Student: What surface does the binder cover on this target, a MerR family DNA-binding protein from Paraburkholderia?

Target: MSEIRDLLDVYESPTDTVPQLHAFLATVARHRDVLERQLDDLNATLEDLAQYETQARALLENGSRETRSA

Starting binder: SNLLERLENAFDALLSSLRDFRSDLESFYDSFAALIEKAEREGGSEESLERLKEIRSIIEKLIRMVEDWIRQTERQKADAKAVVSELIRALSS

Structure prediction before any mutation:
């Protein structure tokens, strides 16, 4: 009886796990792709923020016209 | 021209995707927990049971990582909004 039980465990356990693991890995890959694209979009926005920061600094240094550097 | 709105939208899209990822990870955690219960009930091999528990542990670690990522992103969003608001005031005066 234990031999039949052992055979059923072998057939059921590995078979049940493999499809679920494939689904898990595919889902992780999909989310990684989406997150990578969204990080790129966020980084582009932060680069624009840095440009506005540069503009603000230039306005604060407006009185430096006479000390123009080349 | 709406840098604050663009910034909010970019952070909110990222947060939405992270929350979706967490939800899917939680569903997989539950799925592997069910496989563990089945294996315990049916006398699965010790090796197969240990492997399933390792997978569940990896999923739990990923959930923790994503939860931390969400909290960090929320803080980053708040900080960035404060910077943008300060810049708008400086450029408007």
């Amino acid at each position: 009886m234990s031999e039949i039980r052992d055979l059923l465990d072998v057939y059921e356990s590995p078979t049940d796990t493999v499809p679920q693991l494939h689904a898990f890995l595919a889902t992780v890959a999909r989310h990684r792709d989406v997150l990578e694209r969204q990080l790129d979009d966020l980084n582009a926005t932060l680069e624009d923020l840095a440009q506005y920061e540069t503009q603000a600094r230039a306005l604060l240094e407006n009185g430096s016209r006479e000390t123009r550097s080349a | 021209s709406n840098l604050l709105e663009r910034l909010e939208n970019a952070f909110d899209a990222l947060l939405s995707s992270l929350r979706d990822f967490r939800s899917d990870l939680e569903s997989f955690y539950d799925s592997f927990a069910a496989l563990i219960e089945k294996a315990e009930r049916e006398g699965g091999s010790e090796e197969s049971l240990e492997r399933l528990k390792e997978i569940r542990s990896i999923i739990e670690k990923l959930i923790r990582m994503v939860e931390d990522w969400i909290r960090q992103t929320e803080r980053q969003k708040a900080d960035a909004k404060a910077v943008v608001s300060e810049l708008i005031r400086a450029l408007s005066s």

Tutor: The minibinder's two helices lie along a mostly helical surface where leucines and aromatic rings are interspersed with polar side chains. All structures and binding outcomes here are computational estimates, with nothing measured.

Student: Replacements are always in the binder, so what does L3E+G44Y+L62W do? L3 rests on target L49 and Y52, L62 on target F24, and G44 is a loop residue with no lasting contact.

Tutor: Predicted affinity falls sharply, and no reliable bound arrangement emerges. A charge at a greasy contact or an oversized tryptophan could be responsible.

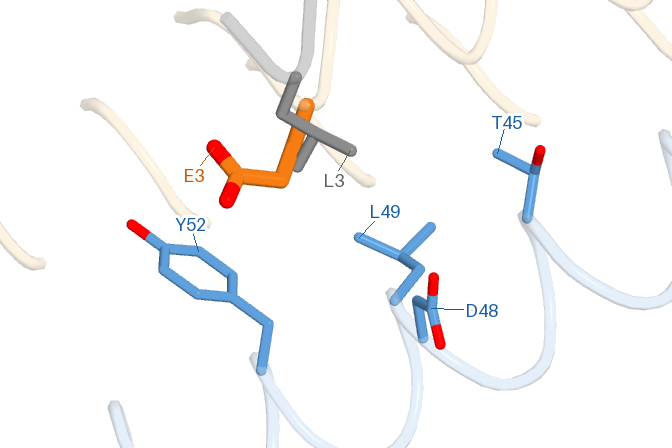
L3E beside target T45, D48, L49 and Y52, with the old side chain gray, the new one orange and target residues blue. Dashes in these pictures mark polar contacts in a single prediction; the text goes by what most predictions agree on, which may be fewer bonds.

Student: And A10K+F21R+L35K? A10 meets target L42, F21 covers target V28, H31 and L35, and the binder's own L35 touches target Q20.

Tutor: This mutant is expected to be a much weaker binder, with no trustworthy placement. Burying positive charges where nonpolar side chains sat is probably costly.

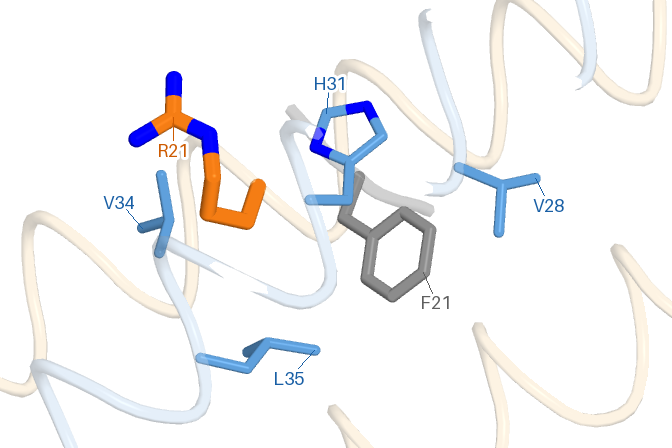
F21R with target V28, H31, V34 and L35.

Student: What about L14V+F28T+L87F? L14 contacts target L39, F28 spans target Q20, A23, F24 and T27, and L87 meets target E53.

Tutor: The modelled interaction gets far weaker, and the docking is uncertain. Shrinking 14 and 28 may leave gaps, while 87 may become crowded.

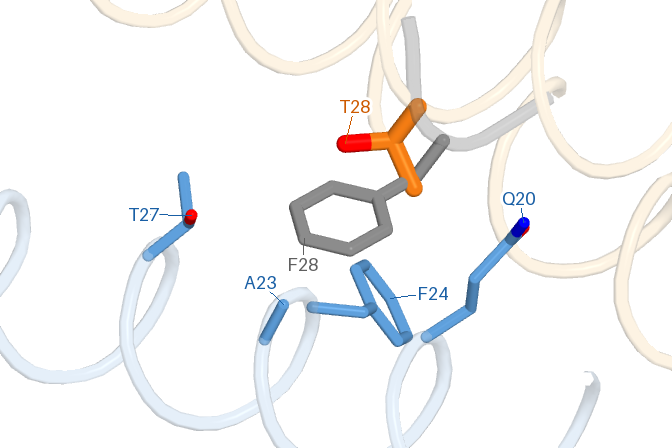
F28T with target Q20, A23, F24 and T27.

Student: A13V+F21A+L87D revisits F21 and L87, and changes A13, whose backbone hydrogen-bonds to target Q38. How does it fare?

Tutor: It is predicted to bind more weakly. V13 leans on Q38, A21 keeps only target H31, and D87 sits near the like charge of target E53. Lost packing and repulsion are both plausible causes.

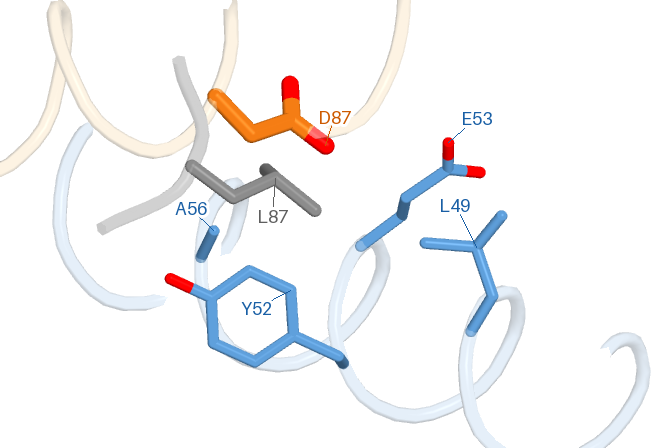
L87D with target L49, Y52, E53 and A56.

Student: How about L14F+S48A+L91F? L14 lies against target L39, L91 against target A56, and S48 has no consistent partner.

Tutor: Predicted affinity rises, making this the current lead. F14 reaches target L35, Q38 and L39, F91 adds target L59, and A48 only grazes the target. Binder F11 also gains target L46. The rings probably cover more hydrophobic surface, though their contributions cannot be separated.

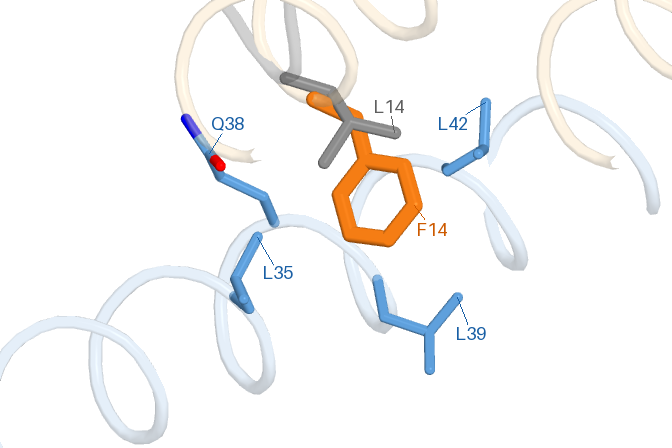
L14F with target L35, Q38, L39 and L42.

Student: What happens with A39F+L62Q+W69L? A39 touches target P14, L62 touches target F24, and W69 brushes target L35.

Tutor: Predicted affinity is about the same, so the current lead stays. F39 keeps P14, Q62 skims target M1, F24 and V28, and L69 loses contact. New contacts elsewhere, including a salt bridge from binder K38 to target D16, may offset the losses.

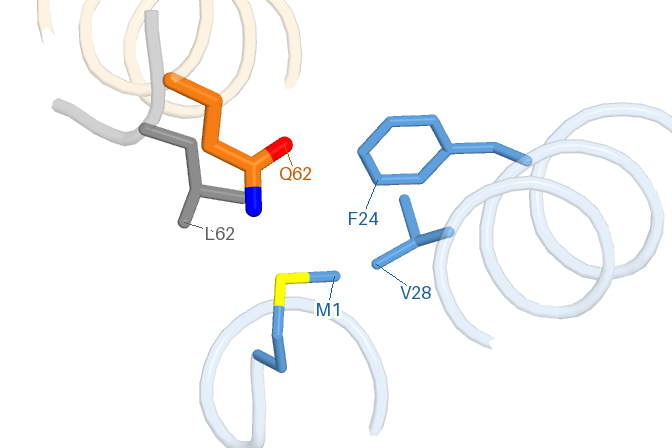
L62Q with target M1, F24 and V28.

Student: And F21L+G44K+V83R? F21 still covers target V28, H31 and L35, G44 is just within reach of target E12, and V83 sits on target L49.

Tutor: This mutant is predicted to bind more tightly and becomes the current lead. L21 retains only target H31, K44 meets target S13, and binder L25 gains target F24. R83 keeps L49 and forms a salt bridge with target E53. Arginine plausibly suits this spot because its long stem can cover leucine while its tip reaches the acid.

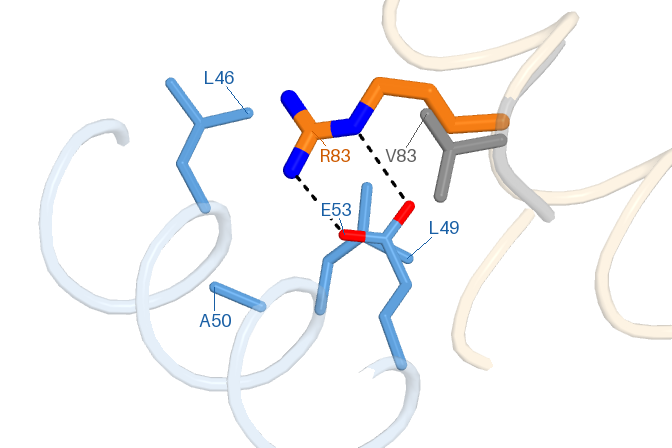
V83R with target L46, L49, A50 and E53.

Student: What of R6P+A80L+A90L? R6 forms a salt bridge with target D48, A80 grazes target L46 and L49, and A90 has no regular partner.

Tutor: Predicted affinity is lower. L90 reaches target L60, but L80 gains nothing, P6 loses the bridge, and binder L3 slips off target L49. Proline may also distort the first helix.

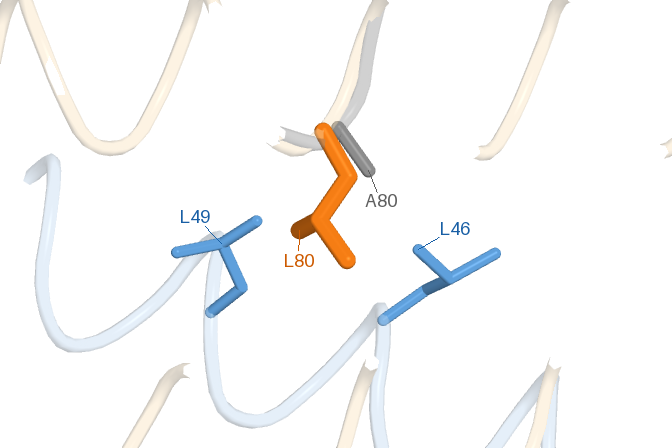
A80L with target L46 and L49.

Student: Then K44W+L87A+A90I? K44 touches target S13, L87 lies against target Y52 and E53, and A90 is still unengaged.

Tutor: The modelled interaction gets stronger, and this becomes the current lead. I90 covers target A56 and L60, A87 keeps Y52, and W44 has no stable contact. The binder shifts: its R51 pairs with target D16, M65 meets target E3 and W69 meets target M1, while F28 and S31 leave target Q20. A smaller 87 beside a larger 90 may let the helix settle differently.

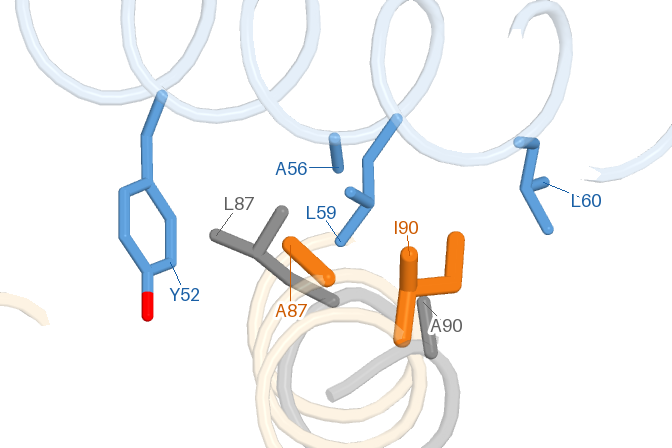
L87A+A90I with target Y52, A56, L59 and L60, the old binder overlaid on the new pose.

Student: How does L7M+D20F+D24Y compare? Binder L7 rests on target T45 and L46, D20 brushes target H31, and D24 touches target T27 and hydrogen-bonds to H31.

Tutor: It is predicted to bind far more weakly. F20 meets H31 and Y24 meets target F24 and T27, but the hydrogen bond disappears, M7 loses L46, and binder F28 leaves target A23 and T27. The added rings may disturb neighboring packing.

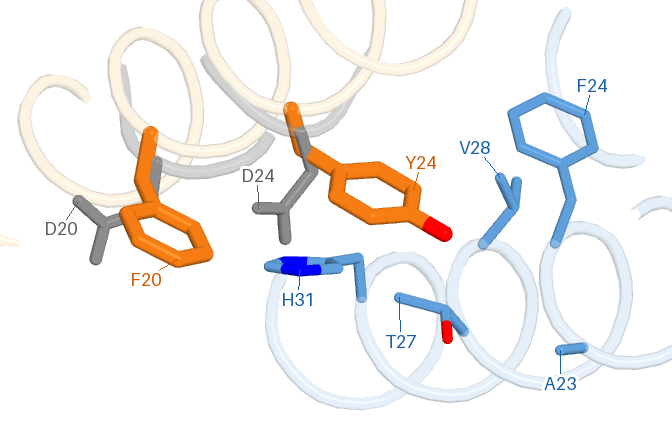
D24Y+D20F with target A23, F24, T27, V28 and H31.

Student: And E5A+I88D+F91L? E5 has no persistent contact, I88 grazes target Y52, and F91 covers target Y52, Q55, A56 and L59.

Tutor: Predicted affinity hardly moves, and the current lead stands. A5 stays unengaged, D88 hydrogen-bonds to Y52, and L91 gives up only Q55. Leucine seems adequate there, unless the new bond masks a loss.

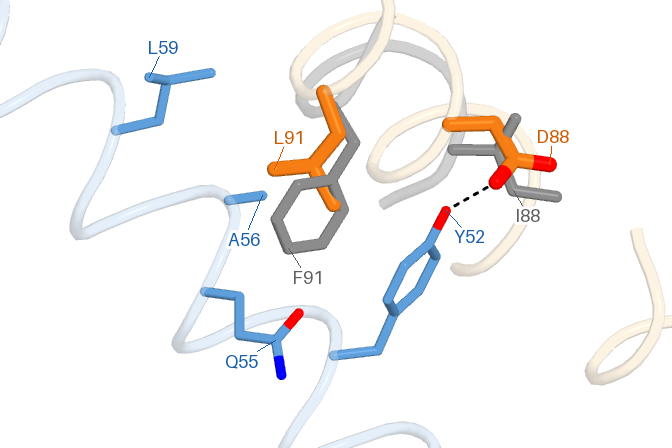
F91L+I88D with target Y52, Q55, A56 and L59.

Student: What about F28A+R51E+V84F? F28 lies on target A23, F24 and T27, R51 pairs with target D16, and V84 touches target L49.

Tutor: The modelled interaction is essentially unchanged, so these are not kept. A28 merely skims F24, E51 hydrogen-bonds to target S13 and T15, and F84 adds target Y52. Either the F28 ring and that salt bridge are dispensable, or the gains compensate.

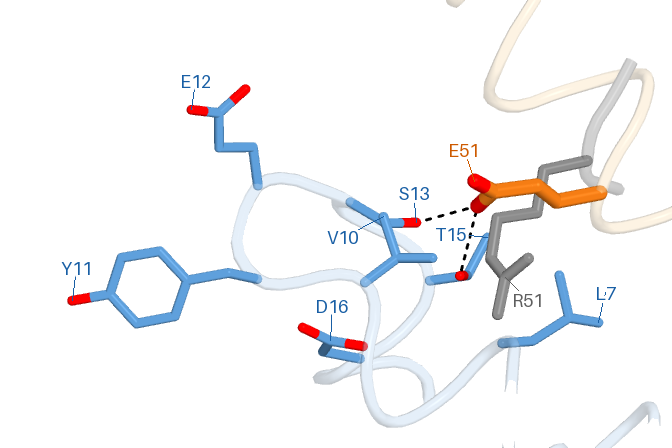
R51E with target L7, V10, Y11, E12, S13, T15 and D16.

Student: How does L21V+F28L+I90L do? Binder L21 meets target H31, F28 sits as before, and I90 covers target A56 and L60.

Tutor: Predicted affinity falls steeply, leaving no dependable pose and so no contacts to explain it. All stay hydrophobic, which suggests shape matters too.

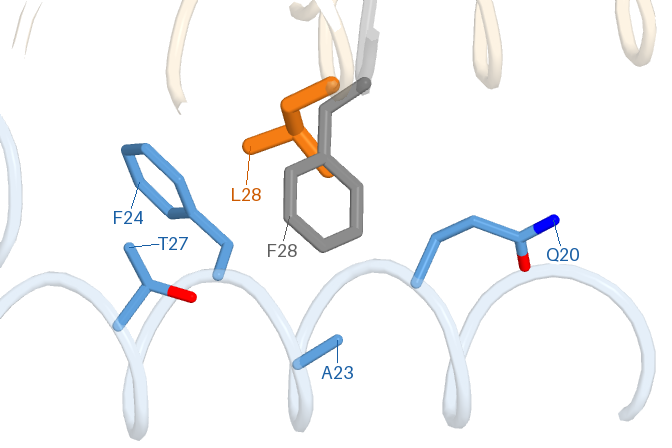
F28L with target Q20, A23, F24 and T27.

Student: And L7N+I58F+R83I? Binder L7 contacts target T45 and L46, I58 contacts target L7 and Y11, and R83 joins target L49 and E53.

Tutor: A far weaker binder is expected, and its position is unresolved. Asparagine puts a polar group at a hydrophobic contact, isoleucine cannot pair with E53, and F58 might crowd its site. Any could contribute.

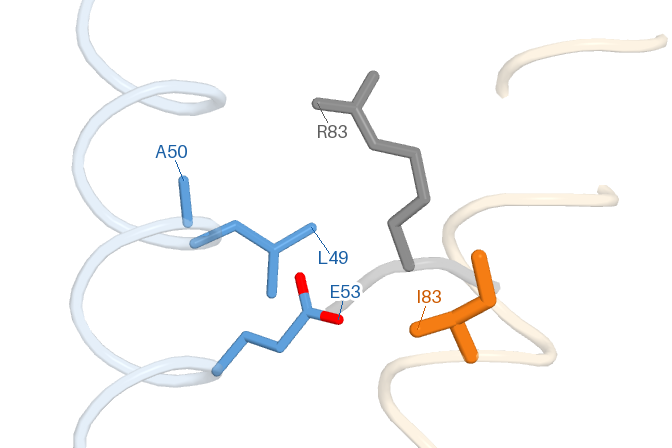
R83I with target L49, A50 and E53.

Student: What does L7H+S17N+F28A do? Besides binder L7 and F28, it changes S17, which touches target L35 and hydrogen-bonds to target Q38.

Tutor: Predicted affinity is much lower. H7 bonds to the backbone of target T45 but loses target L46, N17 trades its Q38 bond for target H31, and A28 retains little contact. The salt bridge of binder R51 also goes. Since F28A was tolerated in other company, suspicion falls more on 7 and 17.

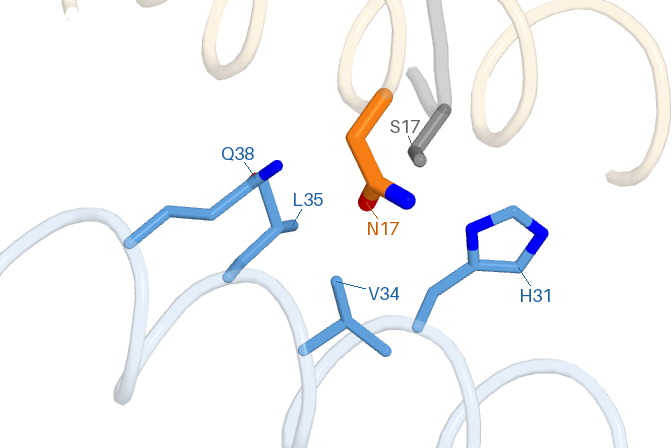
S17N with target H31, V34, L35 and Q38.

Student: And R6Y+F28A+R83N? R6 touches target T45 and pairs with target D48, R83 pairs with target E53, and F28 covers target A23, F24 and T27.

Tutor: The modelled interaction gets much weaker. Y6 keeps only T45, N83 disengages, and A28 again just skims F24. Losing both salt bridges is a likely cause, though F28A may add to it.

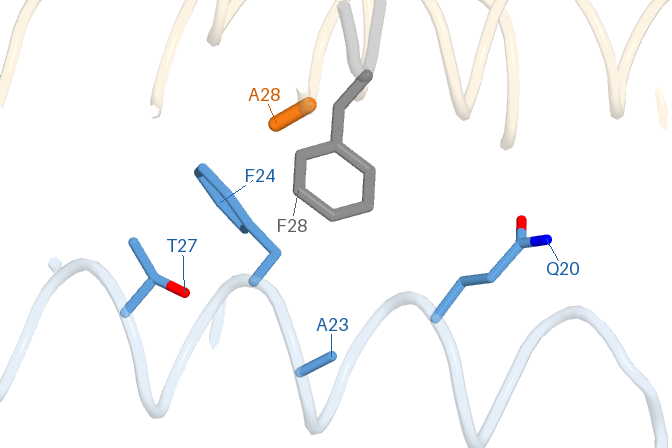
F28A with target Q20, A23, F24 and T27.

Student: Which design is best overall?

Tutor: The current lead, carrying L14F+F21L+G44W+S48A+V83R+L87A+A90I+L91F. It has a confidently modelled interface and is predicted to bind far more tightly than the start.

Final binder: SNLLERLENAFDAFLSSLRDLRSDLESFYDSFAALIEKAEREGWSEEALERLKEIRSIIEKLIRMVEDWIRQTERQKADAKARVSEAIRIFSS

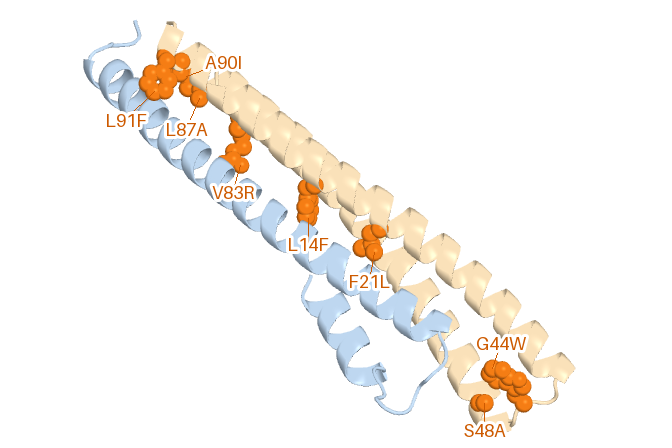
The whole final complex, target pale blue and binder pale orange, with side chains that differ from the start as orange spheres.

Student: So what does this target want from a binder?

Tutor: Because replacements came in groups, individual preferences are inferences. The predictions favor a hydrophobic stripe on the first helix: L3 against target L49 and Y52, L7 and F11 against target L46, and F14 against target L35 and L39. On the second helix, they favor a small residue at 87, isoleucine at 90, and phenylalanine or leucine at 91, covering the target from Y52 to L60.

They also favor arginines at 6 and 83 for target D48 and E53, and small polar side chains at 17 and 24 for target Q38 and H31. Leucine or phenylalanine suits 21, while the ring at 28 can go in at least one combination.

The things to avoid are charges in the hydrophobic stripe, polar residues at 7, an acid at 87 beside target E53, proline at 6, and bulky rings at 20 and 24 together.